Engineer: The target is the ferredoxin subunit of bifunctional 3-phenylpropionate/cinnamic acid dioxygenase: MTAESSSENTRWVRVCAVGDLDDDDAVRLDSRPPVSVFRSNGEYFCVDDTCTHETYSLADGWIENCVVECPLHMAKFCLRTGRPLNPPATTAVGTHPVRIEGGDIHVGLPDSYELKEGARSGTA

The starting nanobody, numbered sequentially along its chain, is: DVQLVESGGGLVQPGGSLRLSCAASESFFSLFKMAWYRQGPGEQRELVAVIGPLGTTEYADSVKGRFTISRDNAKNMVYLLMSNLRPEDTAVYYCNRLRRGPWGQGTQVTVSS

Predicted structure:
């Protein structure tokens, strides 16, 4: 039996319909750790929702040009890489793959992420 | 198919207060930023306040210090507490996601002596 990339134990979770998320907006999943899906310039990104400097939500932040600014207007993160672009943040947020299937947005989360009832895996 | 219903408007004197309510029919709205907008007679609709899913707020300069947006995600409610009201706050107030329309009926606020 051969080992494949699926040995990373990634679970694909349906988030919402593509039409539910506009450019420069976000949808927050109540997973643990929480993650959020962002849309900017027609591209989709998923990152851990907790700012690495403080416990603020990145989904609460300002989004423009594939960058999210933490609610205190002090730290920006690249949505593509999760890396901070300026102080006070110095540590990247985790990123997760996004897949569009059948008109729905899905994200790939590690098995270690706990799903709450509102972040159901592919079910209503 | 009514998704968001605004209420709480009315006639108040300058310096008075009102609390607007926005009732969402589904908890789906708790996952997104929500906003209050207003449109005065013959004016463009303008953004008044924004609140994120975890409660971070932002305000238009014209209402900072006087208005407070809040939300109760367990009840699917968004609120706008308006204090020290002025005649220029007279408008129809709308609640929606932080994106354009569709718009509901809104709730009329009239500040007049």

Analyst: Every structure and binding change here comes from computational prediction, not laboratory measurement.

Engineer: The first round is R99P, in the binder's CDR3. What comes of replacing an arginine that only grazes the target's Asp22?

Analyst: It is predicted to impair binding severely, and no reliable pose emerges. So faint a contact hardly explains that; proline may force the loop out of shape.

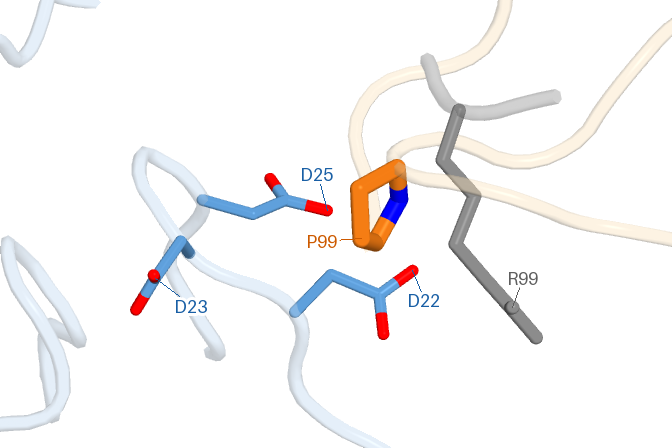
R99P laid onto the earlier pose near target Asp22, Asp23 and Asp25, with the old side chain gray, the new orange and target residues blue. Only one of the repeated predictions is pictured each time, with dashes for its possible hydrogen bonds; the text counts only contacts that most of the models share.

Engineer: What about L31D in CDR1? Leu31 rests against the target's Val27 and shares a backbone hydrogen bond with its Arg28.

Analyst: Predicted affinity is far lower, with no dependable placement. A short, negatively charged side chain probably sits poorly beside greasy Val27 on an already acidic target.

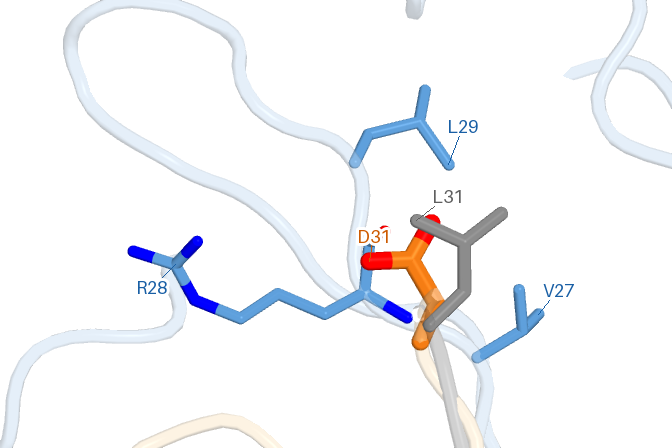
L31D overlaid on the earlier pose, with target Val27, Arg28 and Leu29.

Engineer: And L31F, swapping that same leucine for an aromatic ring?

Analyst: Predicted binding is about unchanged, so leucine stays. Phe31 loses the packing on Val27 but keeps the backbone bond to Arg28, which suggests that bond matters more.

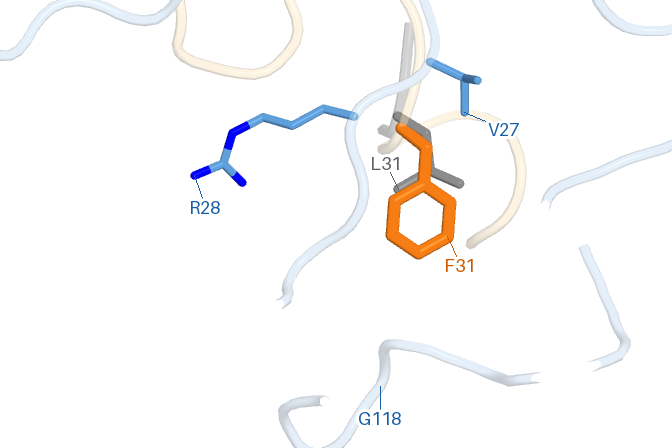
L31F beside target Val27 and Arg28.

Engineer: In CDR2, Pro53 lies against the target's Arg28, Ala59 and Asp60. How does P53I fare?

Analyst: The variant is predicted to bind more weakly, and its pose is uncertain. Proline's compact ring may both fit this spot and hold the turn in shape.

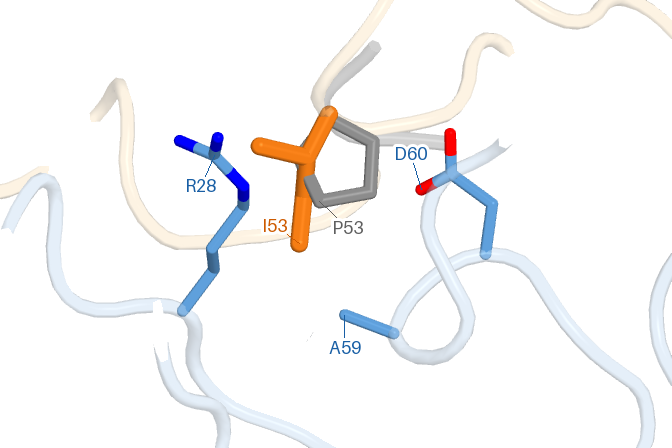
P53I with target Arg28, Ala59 and Asp60.

Engineer: Next is F28L in CDR1, where the phenylalanine leans on the target's Asp20.

Analyst: That is predicted to impair binding, leaving no trustworthy pose. Leucine may not cover the surface as well as a broad, flat ring.

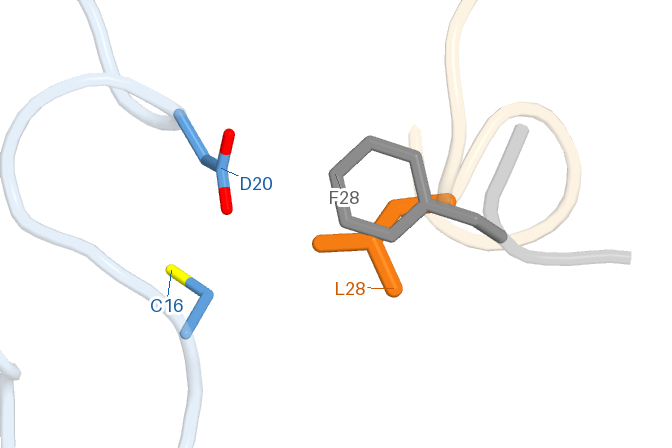
F28L near target Cys16 and Asp20.

Engineer: What does L54Q do? This CDR2 leucine touches the target's Arg28 and Ser57, and its backbone hydrogen-bonds to Asp60.

Analyst: Predicted affinity is higher, making this the best design so far. Gln54 makes the same contacts, so they don't explain the gain. An amide may simply suit these polar neighbors better.

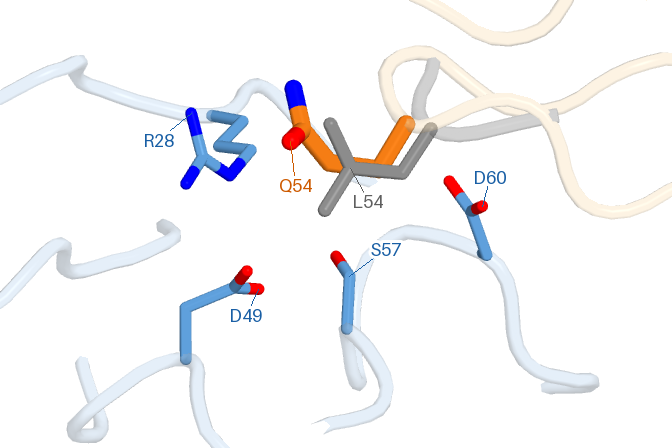
L54Q among target Arg28, Ser57 and Asp60.

Engineer: With Gln54 carried forward, consider F32H in CDR1. Phe32 sits against the target's Val27.

Analyst: This is predicted to bind much more weakly, without a settled pose. Histidine is smaller and more polar, and probably makes a poor hydrophobic partner for Val27.

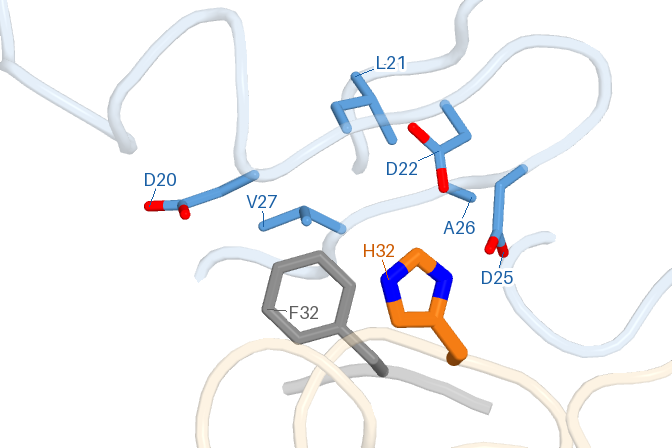
F32H with target Asp20, Asp25, Ala26 and Val27.

Engineer: How about P53L? In the best design so far, Pro53 rests on the target's Ala59.

Analyst: Predicted affinity drops sharply, and the binder cannot be placed reliably. As with isoleucine, extra bulk or the loss of proline's backbone constraint may be responsible.

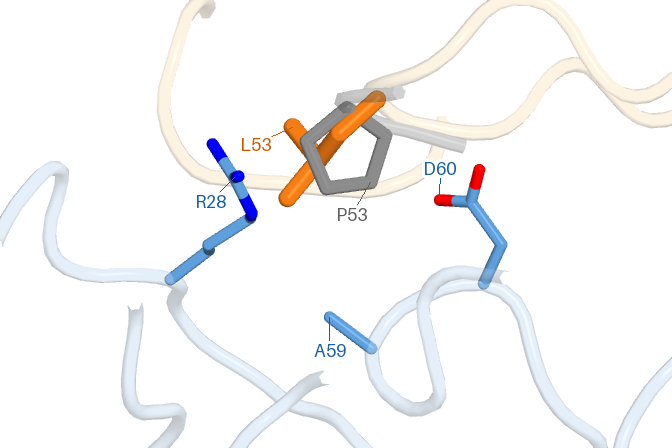
P53L beside target Arg28, Ala59 and Asp60.

Engineer: R99P returns, now alongside Gln54. Here Arg99 hydrogen-bonds to the backbone of the target's Asp24.

Analyst: Again it is predicted to impair binding greatly, with no credible pose. Proline cannot donate that bond, removes a positive charge near several aspartates and may distort CDR3.

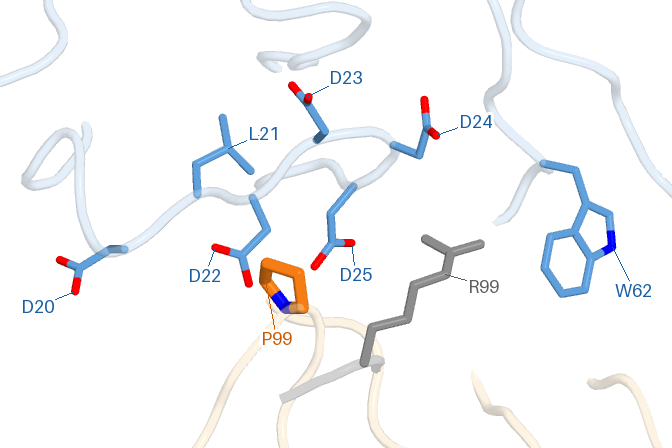
R99P laid onto the earlier pose, along target Asp22, Asp23, Asp24 and Asp25.

Engineer: And F28L in this background, where Phe28 still meets the target's Asp20?

Analyst: The design is predicted to bind more weakly. Leu28 keeps contact with Asp20, while the binder's Phe32 gains contacts with Asp20 and Ala26 and its Arg100 loses one with Asp20. The smaller side chain seems to let its neighbors shift unfavorably.

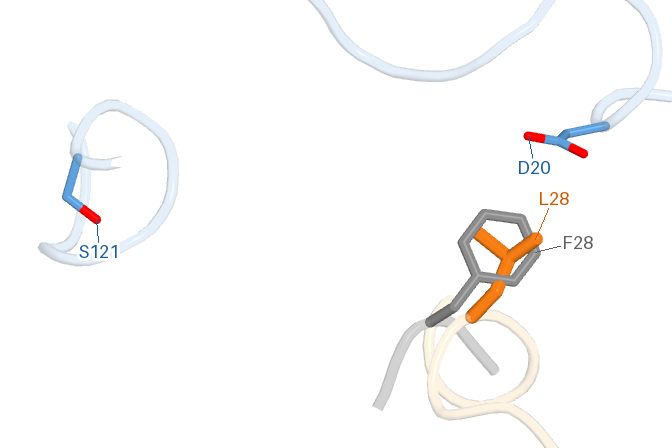
F28L near target Asp20 and Ser121.

Engineer: What happens with L98Y in CDR3? Leu98 just brushes the target's Asp25.

Analyst: It is predicted to improve binding and joins Gln54 in the best design so far. Tyr98 lightly touches Asp25 and Trp62, and the binder's Gln54 gains a hydrogen bond to the target's Arg28. The ring's reach toward tryptophan may help, though such light contact leaves the cause uncertain.

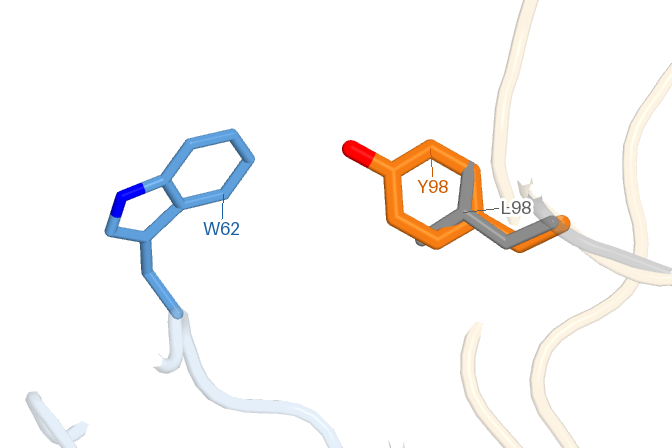
L98Y with target Trp62.

Engineer: Now G52D in CDR2, at a glycine that scarcely contacts the target's Asp60.

Analyst: Predicted affinity is much lower, and no convincing pose remains. There may be no room for a side chain, and this one would also bring negative charge toward Asp60.

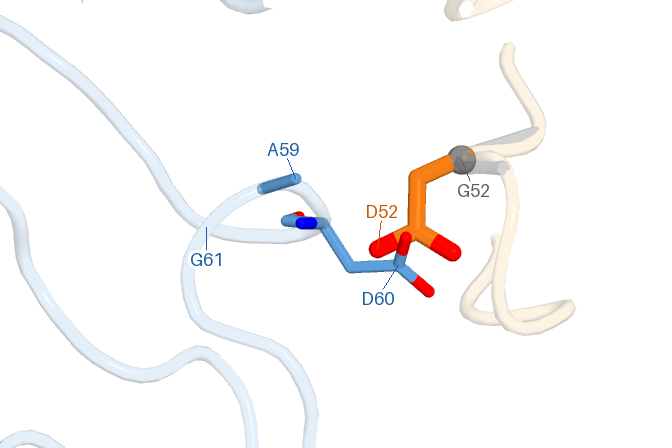
G52D overlaid on the earlier pose, with target Ala59, Asp60 and Gly61.

Engineer: Does G52L, an uncharged replacement for that glycine, behave differently?

Analyst: It too is predicted to bind far more weakly, with the pose unresolved. Charge alone therefore can't account for both results. The loop probably needs glycine's small size or backbone freedom.

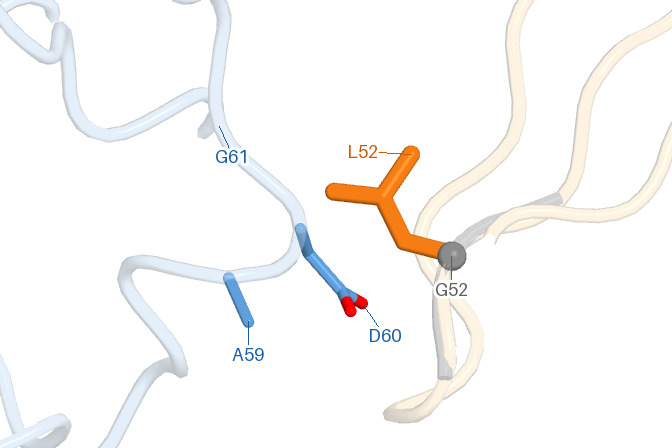
G52L laid onto the earlier pose, with target Ala59, Asp60 and Gly61.

Engineer: Take R97A in CDR3. Arg97 forms a salt bridge with the target's Asp25 and a hydrogen bond to the backbone of Asp20.

Analyst: The mutation is predicted to impair binding heavily, and no reliable pose is found. Alanine can make neither interaction, so a likely anchor in this acidic patch is gone.

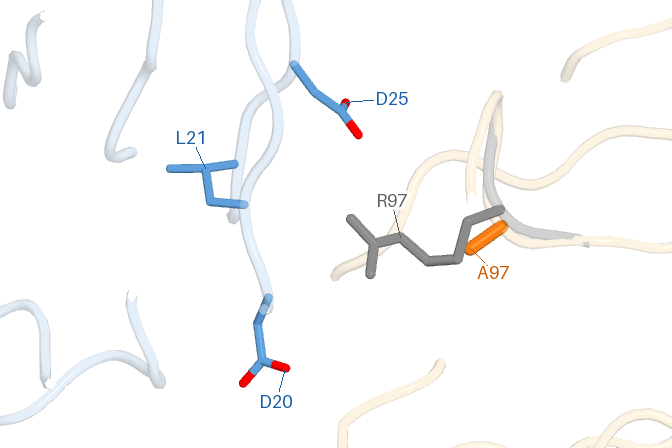
R97A overlaid on the earlier pose, with target Asp20, Leu21 and Asp25.

Engineer: What of T56S in CDR2? Thr56 hydrogen-bonds to the target's Asp60 through backbone and side chain, and nestles against Asp60 and Pro71.

Analyst: Predicted affinity holds about level, so threonine stays. Ser56 preserves those contacts, suggesting the methyl group is dispensable. The binder's Pro53 adds contact with Asp60 and its Arg99 bonds to the backbone of Asp23 and Asp24, without evident benefit.

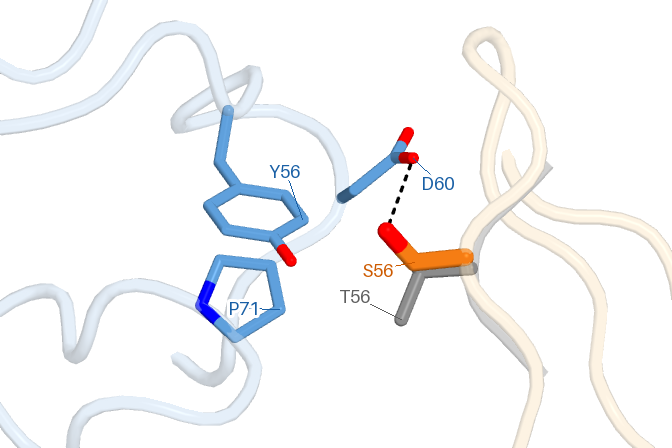
T56S beside target Asp60 and Pro71.

Engineer: Back in CDR1, the next round is L31R. Leu31 still has its contact with the target's Val27 and its backbone bond to Arg28.

Analyst: This design is predicted to bind more tightly, so Arg31 joins Gln54 and Tyr98 in the best design so far. It keeps both interactions, lies along Arg28 and hydrogen-bonds to the backbone of the target's Val15. The binder's Pro53 also picks up Asp60. Arginine's long stem probably stands in for leucine while its tip reaches a new partner.

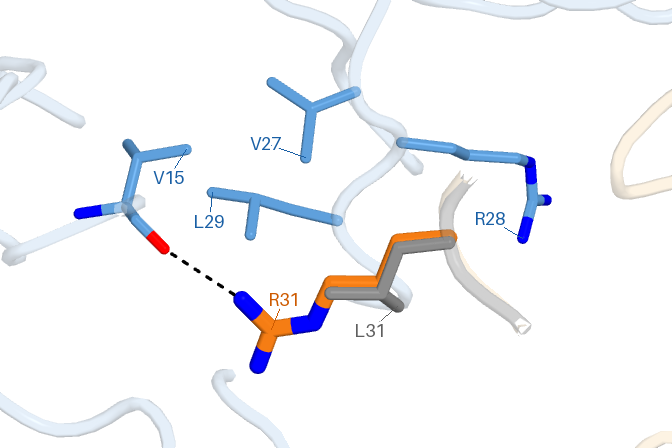
L31R with target Val15, Val27, Arg28 and Leu29.

Engineer: Then R31V, replacing the arginine that engages the target's Val15, Val27 and Arg28?

Analyst: Predicted affinity falls steeply. Val31 retains only Val27, losing both hydrogen bonds, and the binder's Pro53 loses Arg28 and Asp60. New contacts from binder Phe32 to Asp20, Val50 to Trp62 and Arg99 to Asp24 don't compensate. Valine branches right beside the backbone, which may disrupt the pairing with Arg28.

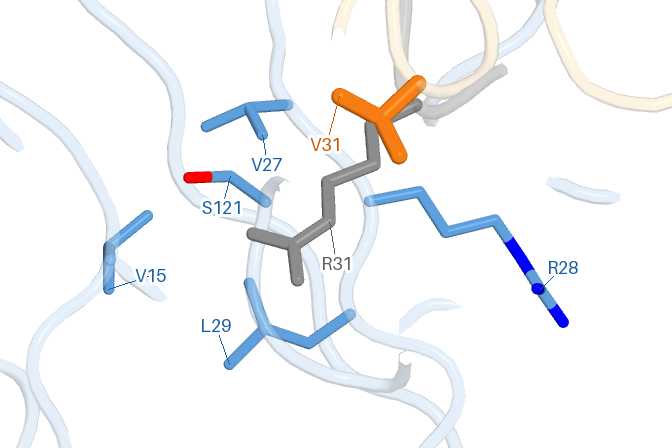
R31V with target Val15, Val27, Arg28 and Leu29.

Engineer: How does R97A go with Arg31 present? Arg97 still holds the target's Asp25 and the backbone of Asp20.

Analyst: It is predicted to impair binding, though less drastically than before. Ala97 makes no lasting contact. The binder's Arg100 trades its bonds with Gly19 and Asp22 for one to the Asp20 backbone, while Arg31 gains Leu29 and Phe32 gains Asp20. That rearrangement may cushion the loss, but it leaves the Asp25 salt bridge unreplaced.

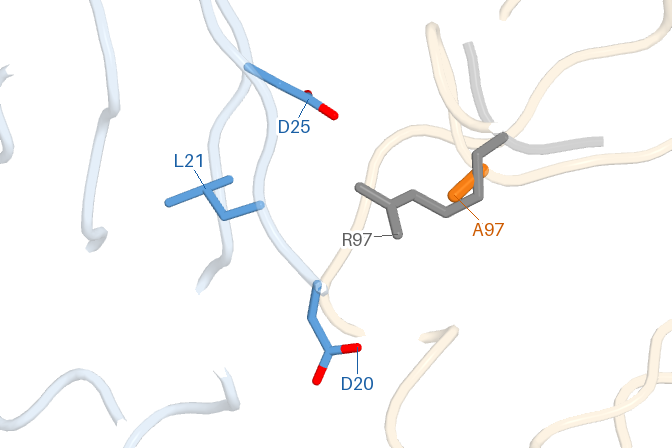
R97A near target Asp20, Leu21 and Asp25.

Engineer: And R31I? Arg31 again starts with hydrogen bonds to the target's Val15 and Arg28, and packing on Val27 and Arg28.

Analyst: The variant is predicted to bind much more weakly and has no dependable pose. Isoleucine branches beside the backbone as valine does. Since leucine and phenylalanine were tolerated, shape is a likelier cause than hydrophobicity.

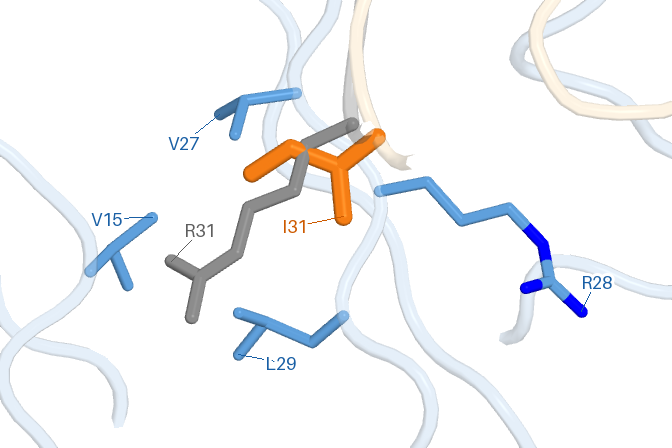
R31I laid onto the earlier pose, with target Val15, Val27, Arg28 and Leu29.

Engineer: Which design comes out best overall?

Analyst: The one combining L54Q, L98Y and L31R. Its predicted affinity is far higher than the starting design's, and its modelled interface is confident. Its sequence is: DVQLVESGGGLVQPGGSLRLSCAASESFFSRFKMAWYRQGPGEQRELVAVIGPQGTTEYADSVKGRFTISRDNAKNMVYLLMSNLRPEDTAVYYCNRYRRGPWGQGTQVTVSS

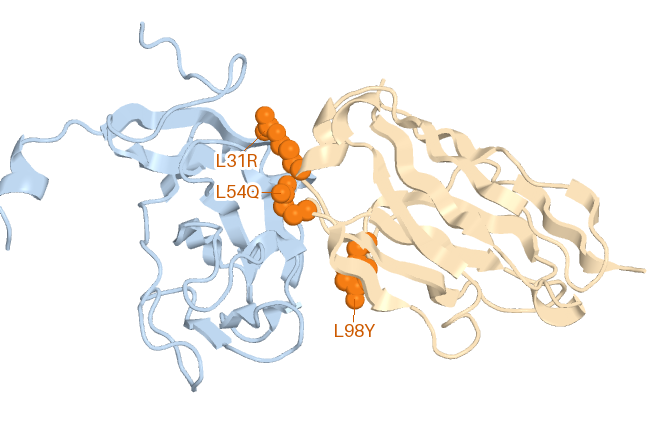
The final complex, with the target pale blue, the binder pale orange and the side chains that differ from the start as orange spheres.

Engineer: What does this target want from a binder?

Analyst: Along the target's Val27 and Arg28 strand, the predictions favor backbone pairing from binder position 31, best with an arginine that also reaches Val15. They favor phenylalanine at 32 against Val27, and at 28 against Asp20.

Around the target's Asp60, they favor a compact CDR2 turn: glycine at 52, proline at 53, a polar glutamine at 54 that bonds to Arg28, and threonine or serine at 56. The backbone of positions 54 to 56 hydrogen-bonds to Asp60, while the binder's Lys33 bonds to the backbone of Gly61.

For the acidic stretch from Asp20 to Asp25, they favor positive charge in CDR3, with Arg97 bridging to Asp25 and Arg100 to Asp22. Tyrosine is preferred at 98, which in the final model rests on the target's Trp62, as does the binder's Glu58.

The predictions argue against aspartate, valine or isoleucine at 31, leucine at 28, histidine at 32, bulkier residues at 52 or 53, trimming Arg97 to alanine, and proline at 99.